An arginine at the start of a β-strand is the most distinctive feature of this site on bacterial deoxyribose-phosphate aldolase, an enzyme that reversibly cleaves deoxyribose 5-phosphate. The binder is a 65-residue minibinder. All structures and binding effects described here are computed predictions; none has been measured.

Target sequence: MCGRFPWRNSSIDVKVYETVQAIKDGAQEIDMVINIGKAMQKDWAYLKEEIKALADACHERGASLKVIFETDYITEEASIVKLCQICTEVEADYVKTSTGFGFVKGDDGRFSYEGATDQVLKLMKASVGPNVKIKASGGIRSLKRLLEVKEIGCHRAGATATIDMLEEAMAQLAD
Starting binder sequence: MPSSKSFTFNFPPPKKNGKPEEDWEVTLRFVHPDGSPLTEEDLELARKYAEAFAELVRKELAALQ

The arginine is target Arg156. It leads into a strand whose backbone, from Ala157 to Ile163, is open to pairing. Two greasy helical surfaces flank it: Leu143, Leu146 and Leu147, with Lys150 at the edge, and Leu166, Ala169, Met170 and Leu173. In the starting model, binder strand 2 (Trp24 to Val31) pairs with the target strand, and binder Glu25 forms a salt bridge with Arg156. Binder helix 1 lays Leu45, Tyr49, Phe53, Leu56 and Val57 across the helical surfaces. This design is the first baseline.

Variant E22D/T27V/L45I/Y49W is expected to be a weaker binder than the baseline, which stays in place. In the baseline, Glu22 lies in a loop near target Tyr94 and Lys133, Thr27 pairs through its backbone with Ala157 and Ala159, and Leu45 and Tyr49 cover the helix around Leu166. The model finds no dependable placement for the variant, so its contacts cannot explain the result. The larger Trp49 may fit poorly, but none of the four edits is isolated.

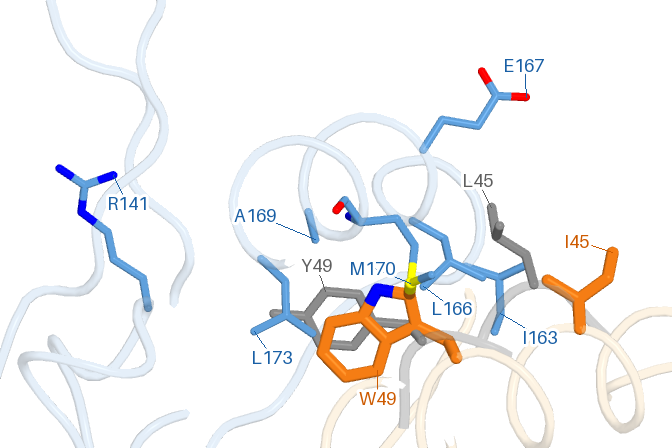
Y49W and L45I, with the old side chains in gray, the new ones in orange and target residues including Leu166, Met170 and Leu173 in blue. The close-ups each come from a single predicted structure, whose polar contacts are dashed; the text counts only contacts that most of the models share.

Variant W24F/Y49F is expected to be a stronger binder, and both edits enter the baseline. Residue 24 opens binder strand 2. Trp24 touches target Leu146, Lys150 and His155; Phe24 keeps these and adds Cys154, Arg156 and Ala157. On helix 1, Phe49 holds the same four residues as Tyr49: Leu166, Ala169, Met170 and Leu173. The smaller aromatic ring at 24 probably settles more closely against this mixed surface, though the edits are not tested apart.

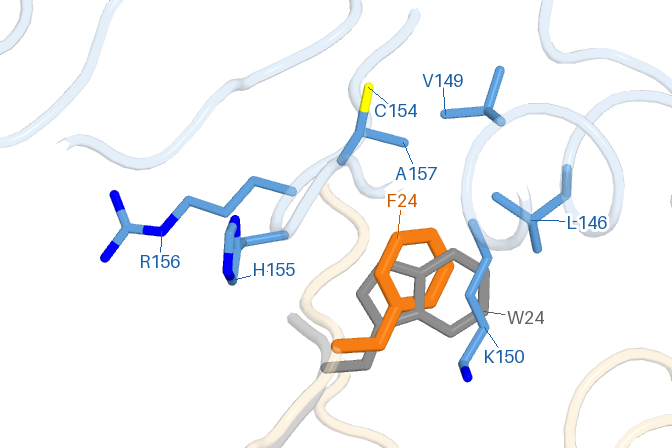
W24F beside target Leu146, Lys150, His155 and Arg156.

Variant P33A/F49Y is expected to bind about as well as the baseline, which is kept. Pro33, in the loop after strand 2, rests on target Thr162, and Ala33 has only slight contact there. Tyr49 touches the same four helix residues as Phe49. Binder Glu22 also gains a salt bridge with target Lys133, which may offset the smaller loop contact.

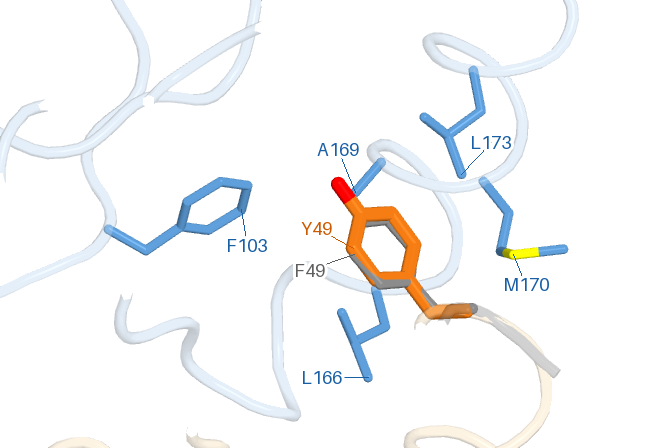
F49Y beside target Leu166, Ala169, Met170 and Leu173.

Variant V31N/H32M/A52I/V57S is expected to be a far weaker binder, so the baseline is unchanged. Val31 ends the strand pairing, with backbone hydrogen bonds to target Ala161 and Ile163, and His32 sits against Ile163. On helix 1, Ala52 lies at the margin of Met170 and Leu173, while Val57 meets Leu143 and Leu146. No reliable arrangement emerges for the variant. Polar Asn31 and Ser57 plausibly suit these greasy surroundings less well than valine, but the four edits cannot be separated.

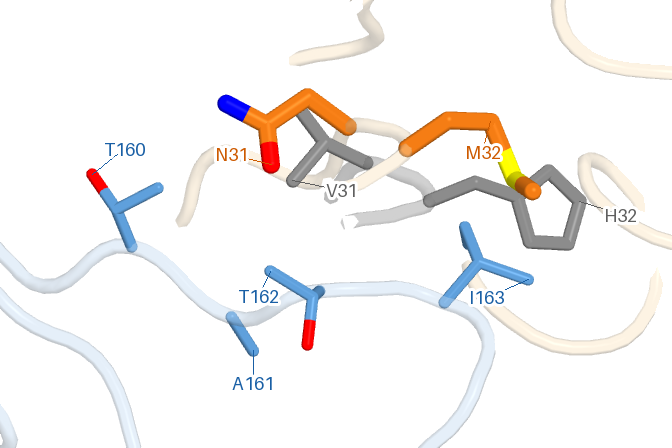
V31N and H32M beside target Thr160, Ala161, Thr162 and Ile163.

For variant F24N/F53G, binding is again expected to be far weaker, and the baseline stands. Phe24 spans target Leu146, Lys150 and the stretch from Cys154 to Ala157; Phe53, in the middle of helix 1, fills space between Leu146 and Leu173. The model does not place this variant dependably either. Two aromatic side chains are lost at once, one to a small polar group and the other to no side chain at all, which likely costs much of the greasy contact.

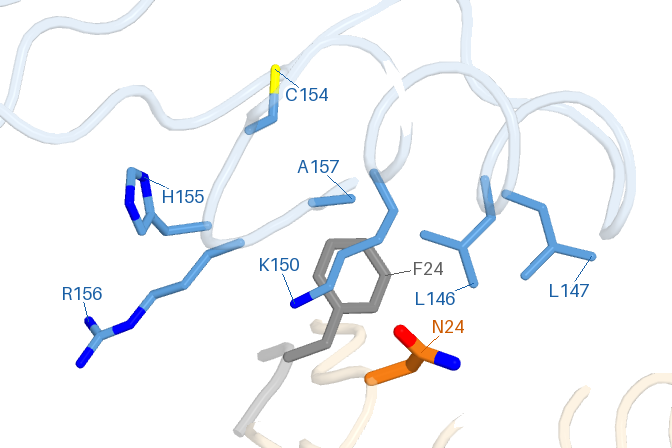
F24N beside target Leu146, Lys150, His155 and Arg156.

Variant E25R/F49I is expected to be a weaker binder and is not carried forward. Glu25 forms a salt bridge with target Arg156, while its backbone pairs with His155 and Ala157. Arg25 keeps the backbone pairing and finds a new salt bridge with target Glu29, but it now brings positive charge close to Arg156. Ile49 keeps Leu166 and Met170 and loses Ala169 and Leu173. Charge repulsion at 25 is a likely contributor, alongside the reduced contact at 49.

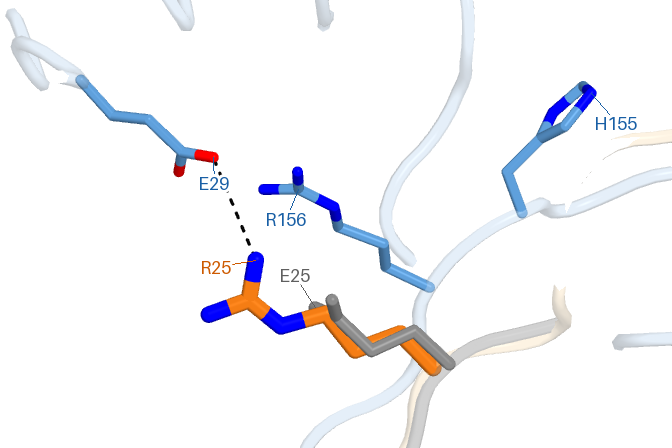
E25R beside target Glu29, His155 and Arg156.

Variant E22A/F30Y/F53Q/L61I is expected to be a weaker binder, leaving the baseline as it was. Glu22 hydrogen-bonds to target His155, and Ala22 has no lasting contact. Phe53 touches Leu146 and Leu173, and Gln53 touches neither. Near the end of helix 1, Ile61 keeps Lys150 but loses Leu147. Tyr30, on strand 2, retains Ala161 and Leu166. The polar Gln53 is probably a poor match for its greasy surroundings, though its share of the effect is unknown.

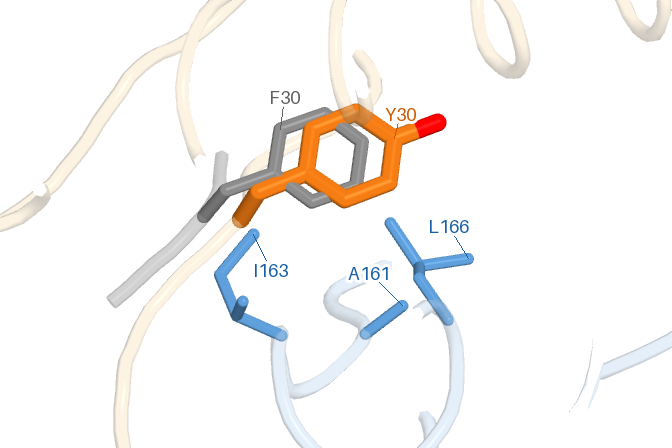
F30Y beside target Ala161, Ile163 and Leu166.

Variant D23S/L28F/E60K/L64Y is expected to perform on a par with the baseline, which is retained. Residues 23 and 28 have only marginal contact with target His155 and Ala159, before and after. Lys60, on helix 1, still lies along Leu143 and Leu147 as Glu60 does, and residue 64 has no steady contact in either form. With the interface so little altered, an even result is unsurprising.

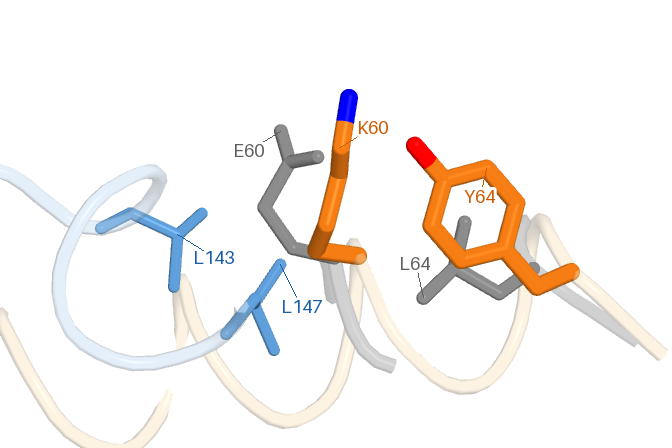
E60K and L64Y beside target Leu143 and Leu147.

Variant E25Q/A52R/F53M/V57L is expected to be a stronger binder, and its four edits join the baseline. Gln25 exchanges the salt bridge with Arg156 for a hydrogen bond and keeps the backbone pairing. On helix 1, Arg52 now lies against target Met170, Met53 reaches Ser142 and Leu143 as well as Leu146 and Leu173, and Leu57 adds Leu147 to Leu143 and Leu146. The broader nonpolar contact probably helps, but the gain belongs to the set.

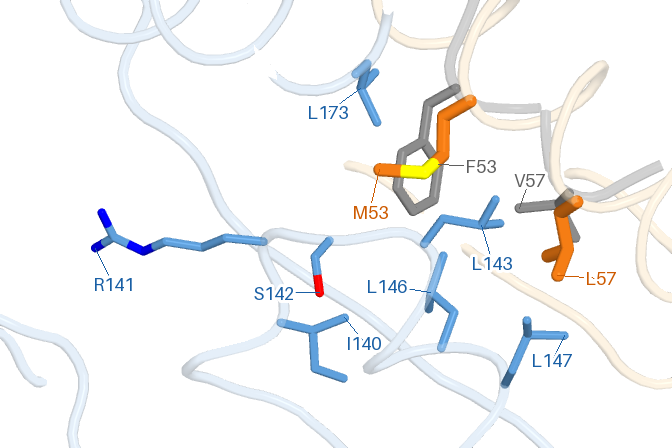
F53M and V57L beside target Ser142, Leu143, Leu146, Leu147 and Leu173.

Variant K48H/F49Y is likewise expected to be a stronger binder and becomes the baseline. Both residues are on helix 1. Lys48 only grazes target Met170, whereas His48 rests against it. Tyr49 keeps all four of the contacts made by Phe49. Glu22 loses its salt bridge with Lys133, so the prediction improves despite a missing charge pair. The contact gained by His48 may matter, since F49Y brought no clear change when paired with P33A.

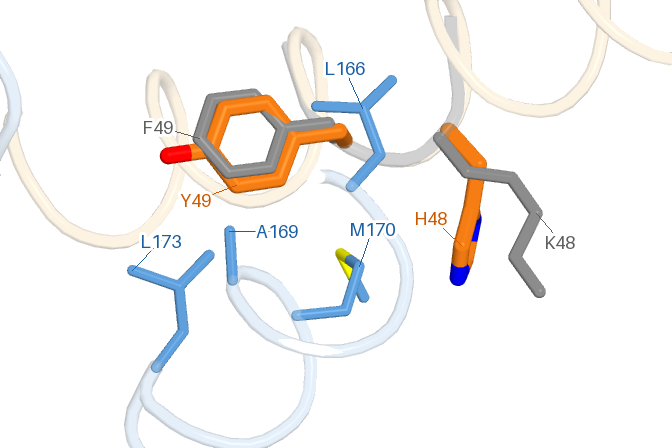
F49Y and K48H beside target Leu166, Ala169, Met170 and Leu173.

Variant L28Y/P33H/L45F/Y49F is expected to be a far weaker binder, and the baseline is kept. Tyr28, on strand 2, gains target Leu146 and Ala159, and Phe45 stays on Leu166. His33, however, has only slight contact where Pro33 rests on Thr162, and Phe49 retains Leu166 alone. Arg52 and Met53 lose contacts too. The bulkier side chains may disturb how helix 1 sits, though which edit is responsible is unclear.

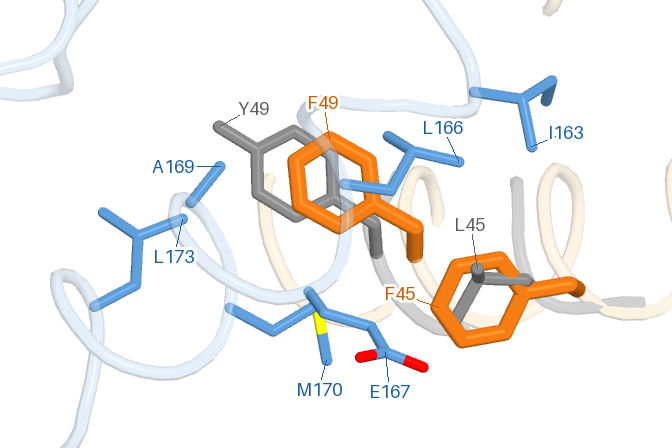
Y49F and L45F beside target Leu166, Ala169, Met170 and Leu173.

Variant R29N/L56Y is expected to be a weaker binder, so nothing changes in the baseline. Asn29, on strand 2, still touches target Phe101, keeps its backbone pairing with Ala159 and Ala161, and adds Thr160. Tyr56, on helix 1, stays against Leu143 and Leu173. The losses lie elsewhere, around Ile163: a backbone hydrogen bond from Val31 and the contacts of His32 and Leu38. This loosening may account for the result, but the contacts do not show which edit causes it.

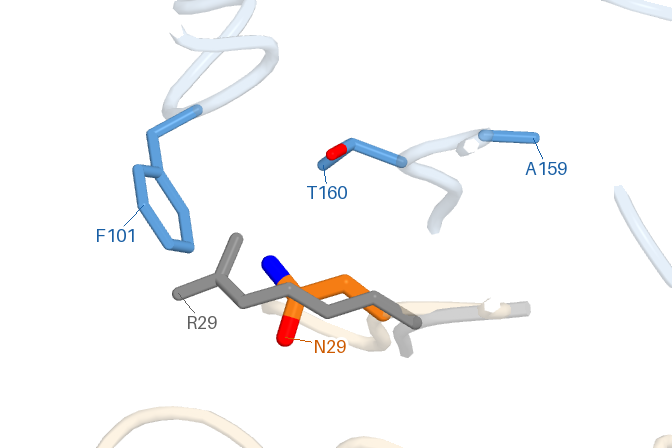
R29N beside target Phe101, Ala159 and Thr160.

Variant F24N/V31L is expected to be a far weaker binder, and the baseline holds. Phe24 covers target Val149, Lys150 and the residues from Cys154 to Ala157; Asn24 keeps only a hydrogen bond to Lys150. Leu31 preserves the backbone pairing with Ala161 and Ile163 and gains Thr160. The small polar side chain at 24 probably gives up too much surface, in line with the earlier variant carrying the same edit.

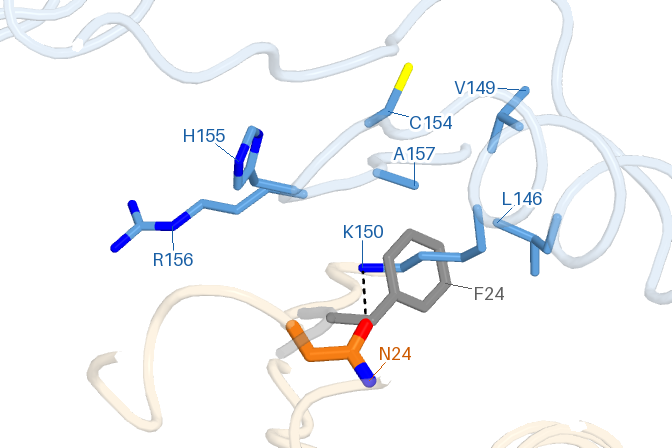
F24N beside target Val149, Lys150, His155 and Arg156.

Variant F24H/F30L/H48L/Y49L is also expected to be a far weaker binder and is set aside. It replaces aromatic residues at 24 and 30 on strand 2 and at 48 and 49 on helix 1, although His24 is itself aromatic. The model yields no trustworthy placement, so the contacts offer no explanation. The loss of aromatic surface at 30 and 49 may contribute.

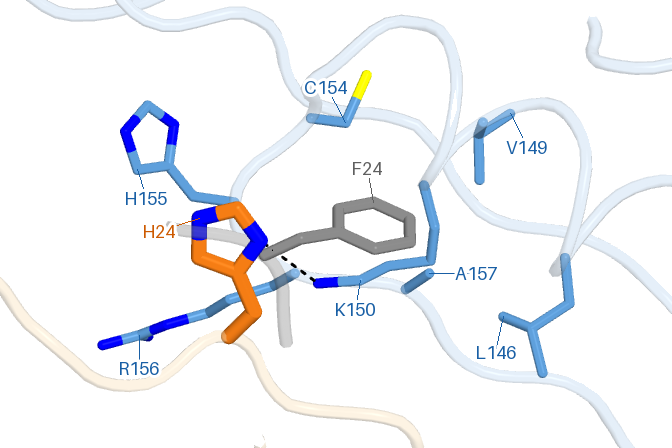
F24H beside target Val149, Lys150, His155 and Arg156.

Variant F24Y/L28F/H32N/K59R is expected to be a stronger binder, and all four edits are carried forward. Tyr24 keeps every contact of Phe24, regains Leu146 and adds a side-chain hydrogen bond to that residue's backbone. Phe28 reaches Leu146 and Ala159. Asn32 has less contact with Ile163 than His32, and residue 59 touches nothing steadily in either form. Tyr24 plausibly helps by combining an aromatic ring with a polar group, although L28F accompanies it.

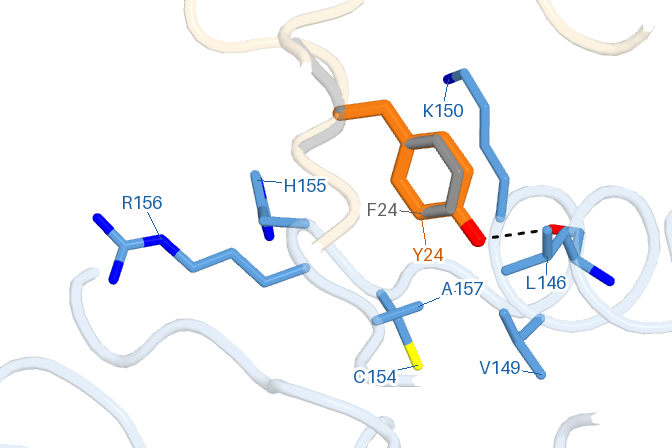
F24Y beside target Leu146, Lys150, His155 and Arg156.

Variant Q25M/V26Y/F28H/L56I is expected to be a far weaker binder, and the baseline remains. Met25 keeps its backbone pairing but loses the side-chain hydrogen bond to target Arg156. Tyr26 stays on Leu146 and adds Ala157. His28 loses Leu146, and Ile56 loses Leu173. Nonpolar Met25 cannot replace the polar contact with Arg156, which may be part of the cause.

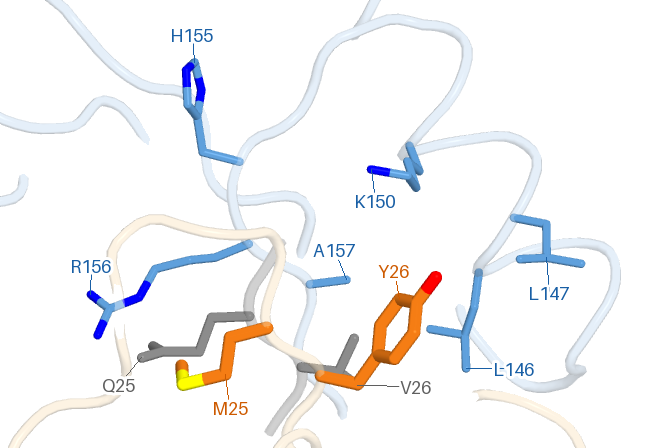
Q25M and V26Y beside target Leu146, His155, Arg156 and Ala157.

The best design overall is therefore the F24Y/L28F/H32N/K59R variant, expected to be a far stronger binder than the starting design. It differs from the start by W24Y, E25Q, L28F, H32N, K48H, A52R, F53M, V57L and K59R; residue 49 is tyrosine again.

Final binder sequence: MPSSKSFTFNFPPPKKNGKPEEDYQVTFRFVNPDGSPLTEEDLELARHYAERMAELLRRELAALQ

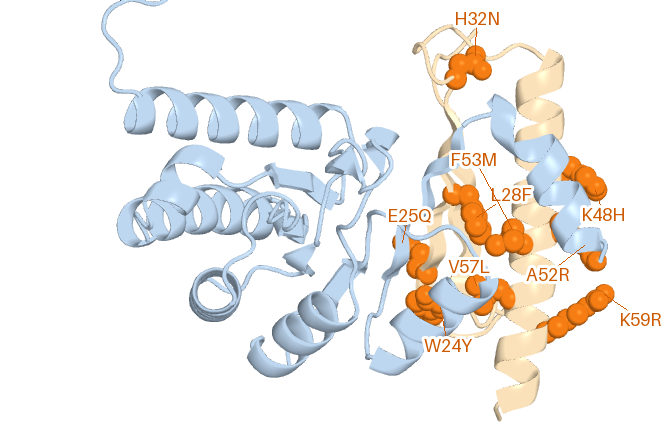
The whole final complex, with the target in pale blue, the binder in pale orange and the side chains changed from the start as orange spheres.

Taken together, the predictions favor a binder strand that pairs with the target backbone from His155 to Ile163, backed by a helix with a greasy face. Position 24 wants a large aromatic side chain, with tyrosine in the best design; asparagine, in two variants, and histidine, in one, accompany large losses. Position 25, facing Arg156, suits glutamate or glutamine, while arginine and methionine appear only in weaker variants. Glutamate at 22 can also engage Lys133 or Arg156, though that salt bridge comes and goes among the better designs.

On the helix, position 49 favors tyrosine or phenylalanine, with no settled order between them; tryptophan, isoleucine and leucine all occur in losing sets. Position 53 wants a sizeable nonpolar side chain such as methionine or phenylalanine, not glycine or glutamine, and position 57 suits leucine or valine better than serine. Leucine at 45 and 56, phenylalanine at 30 and valine at 31 are best left alone, since every replacement tried there sits in a weaker variant. Because most edits were made together, these are preferences rather than proven single-residue effects. The main things to avoid are small or polar side chains against the leucine-rich surface and added positive charge beside Arg156.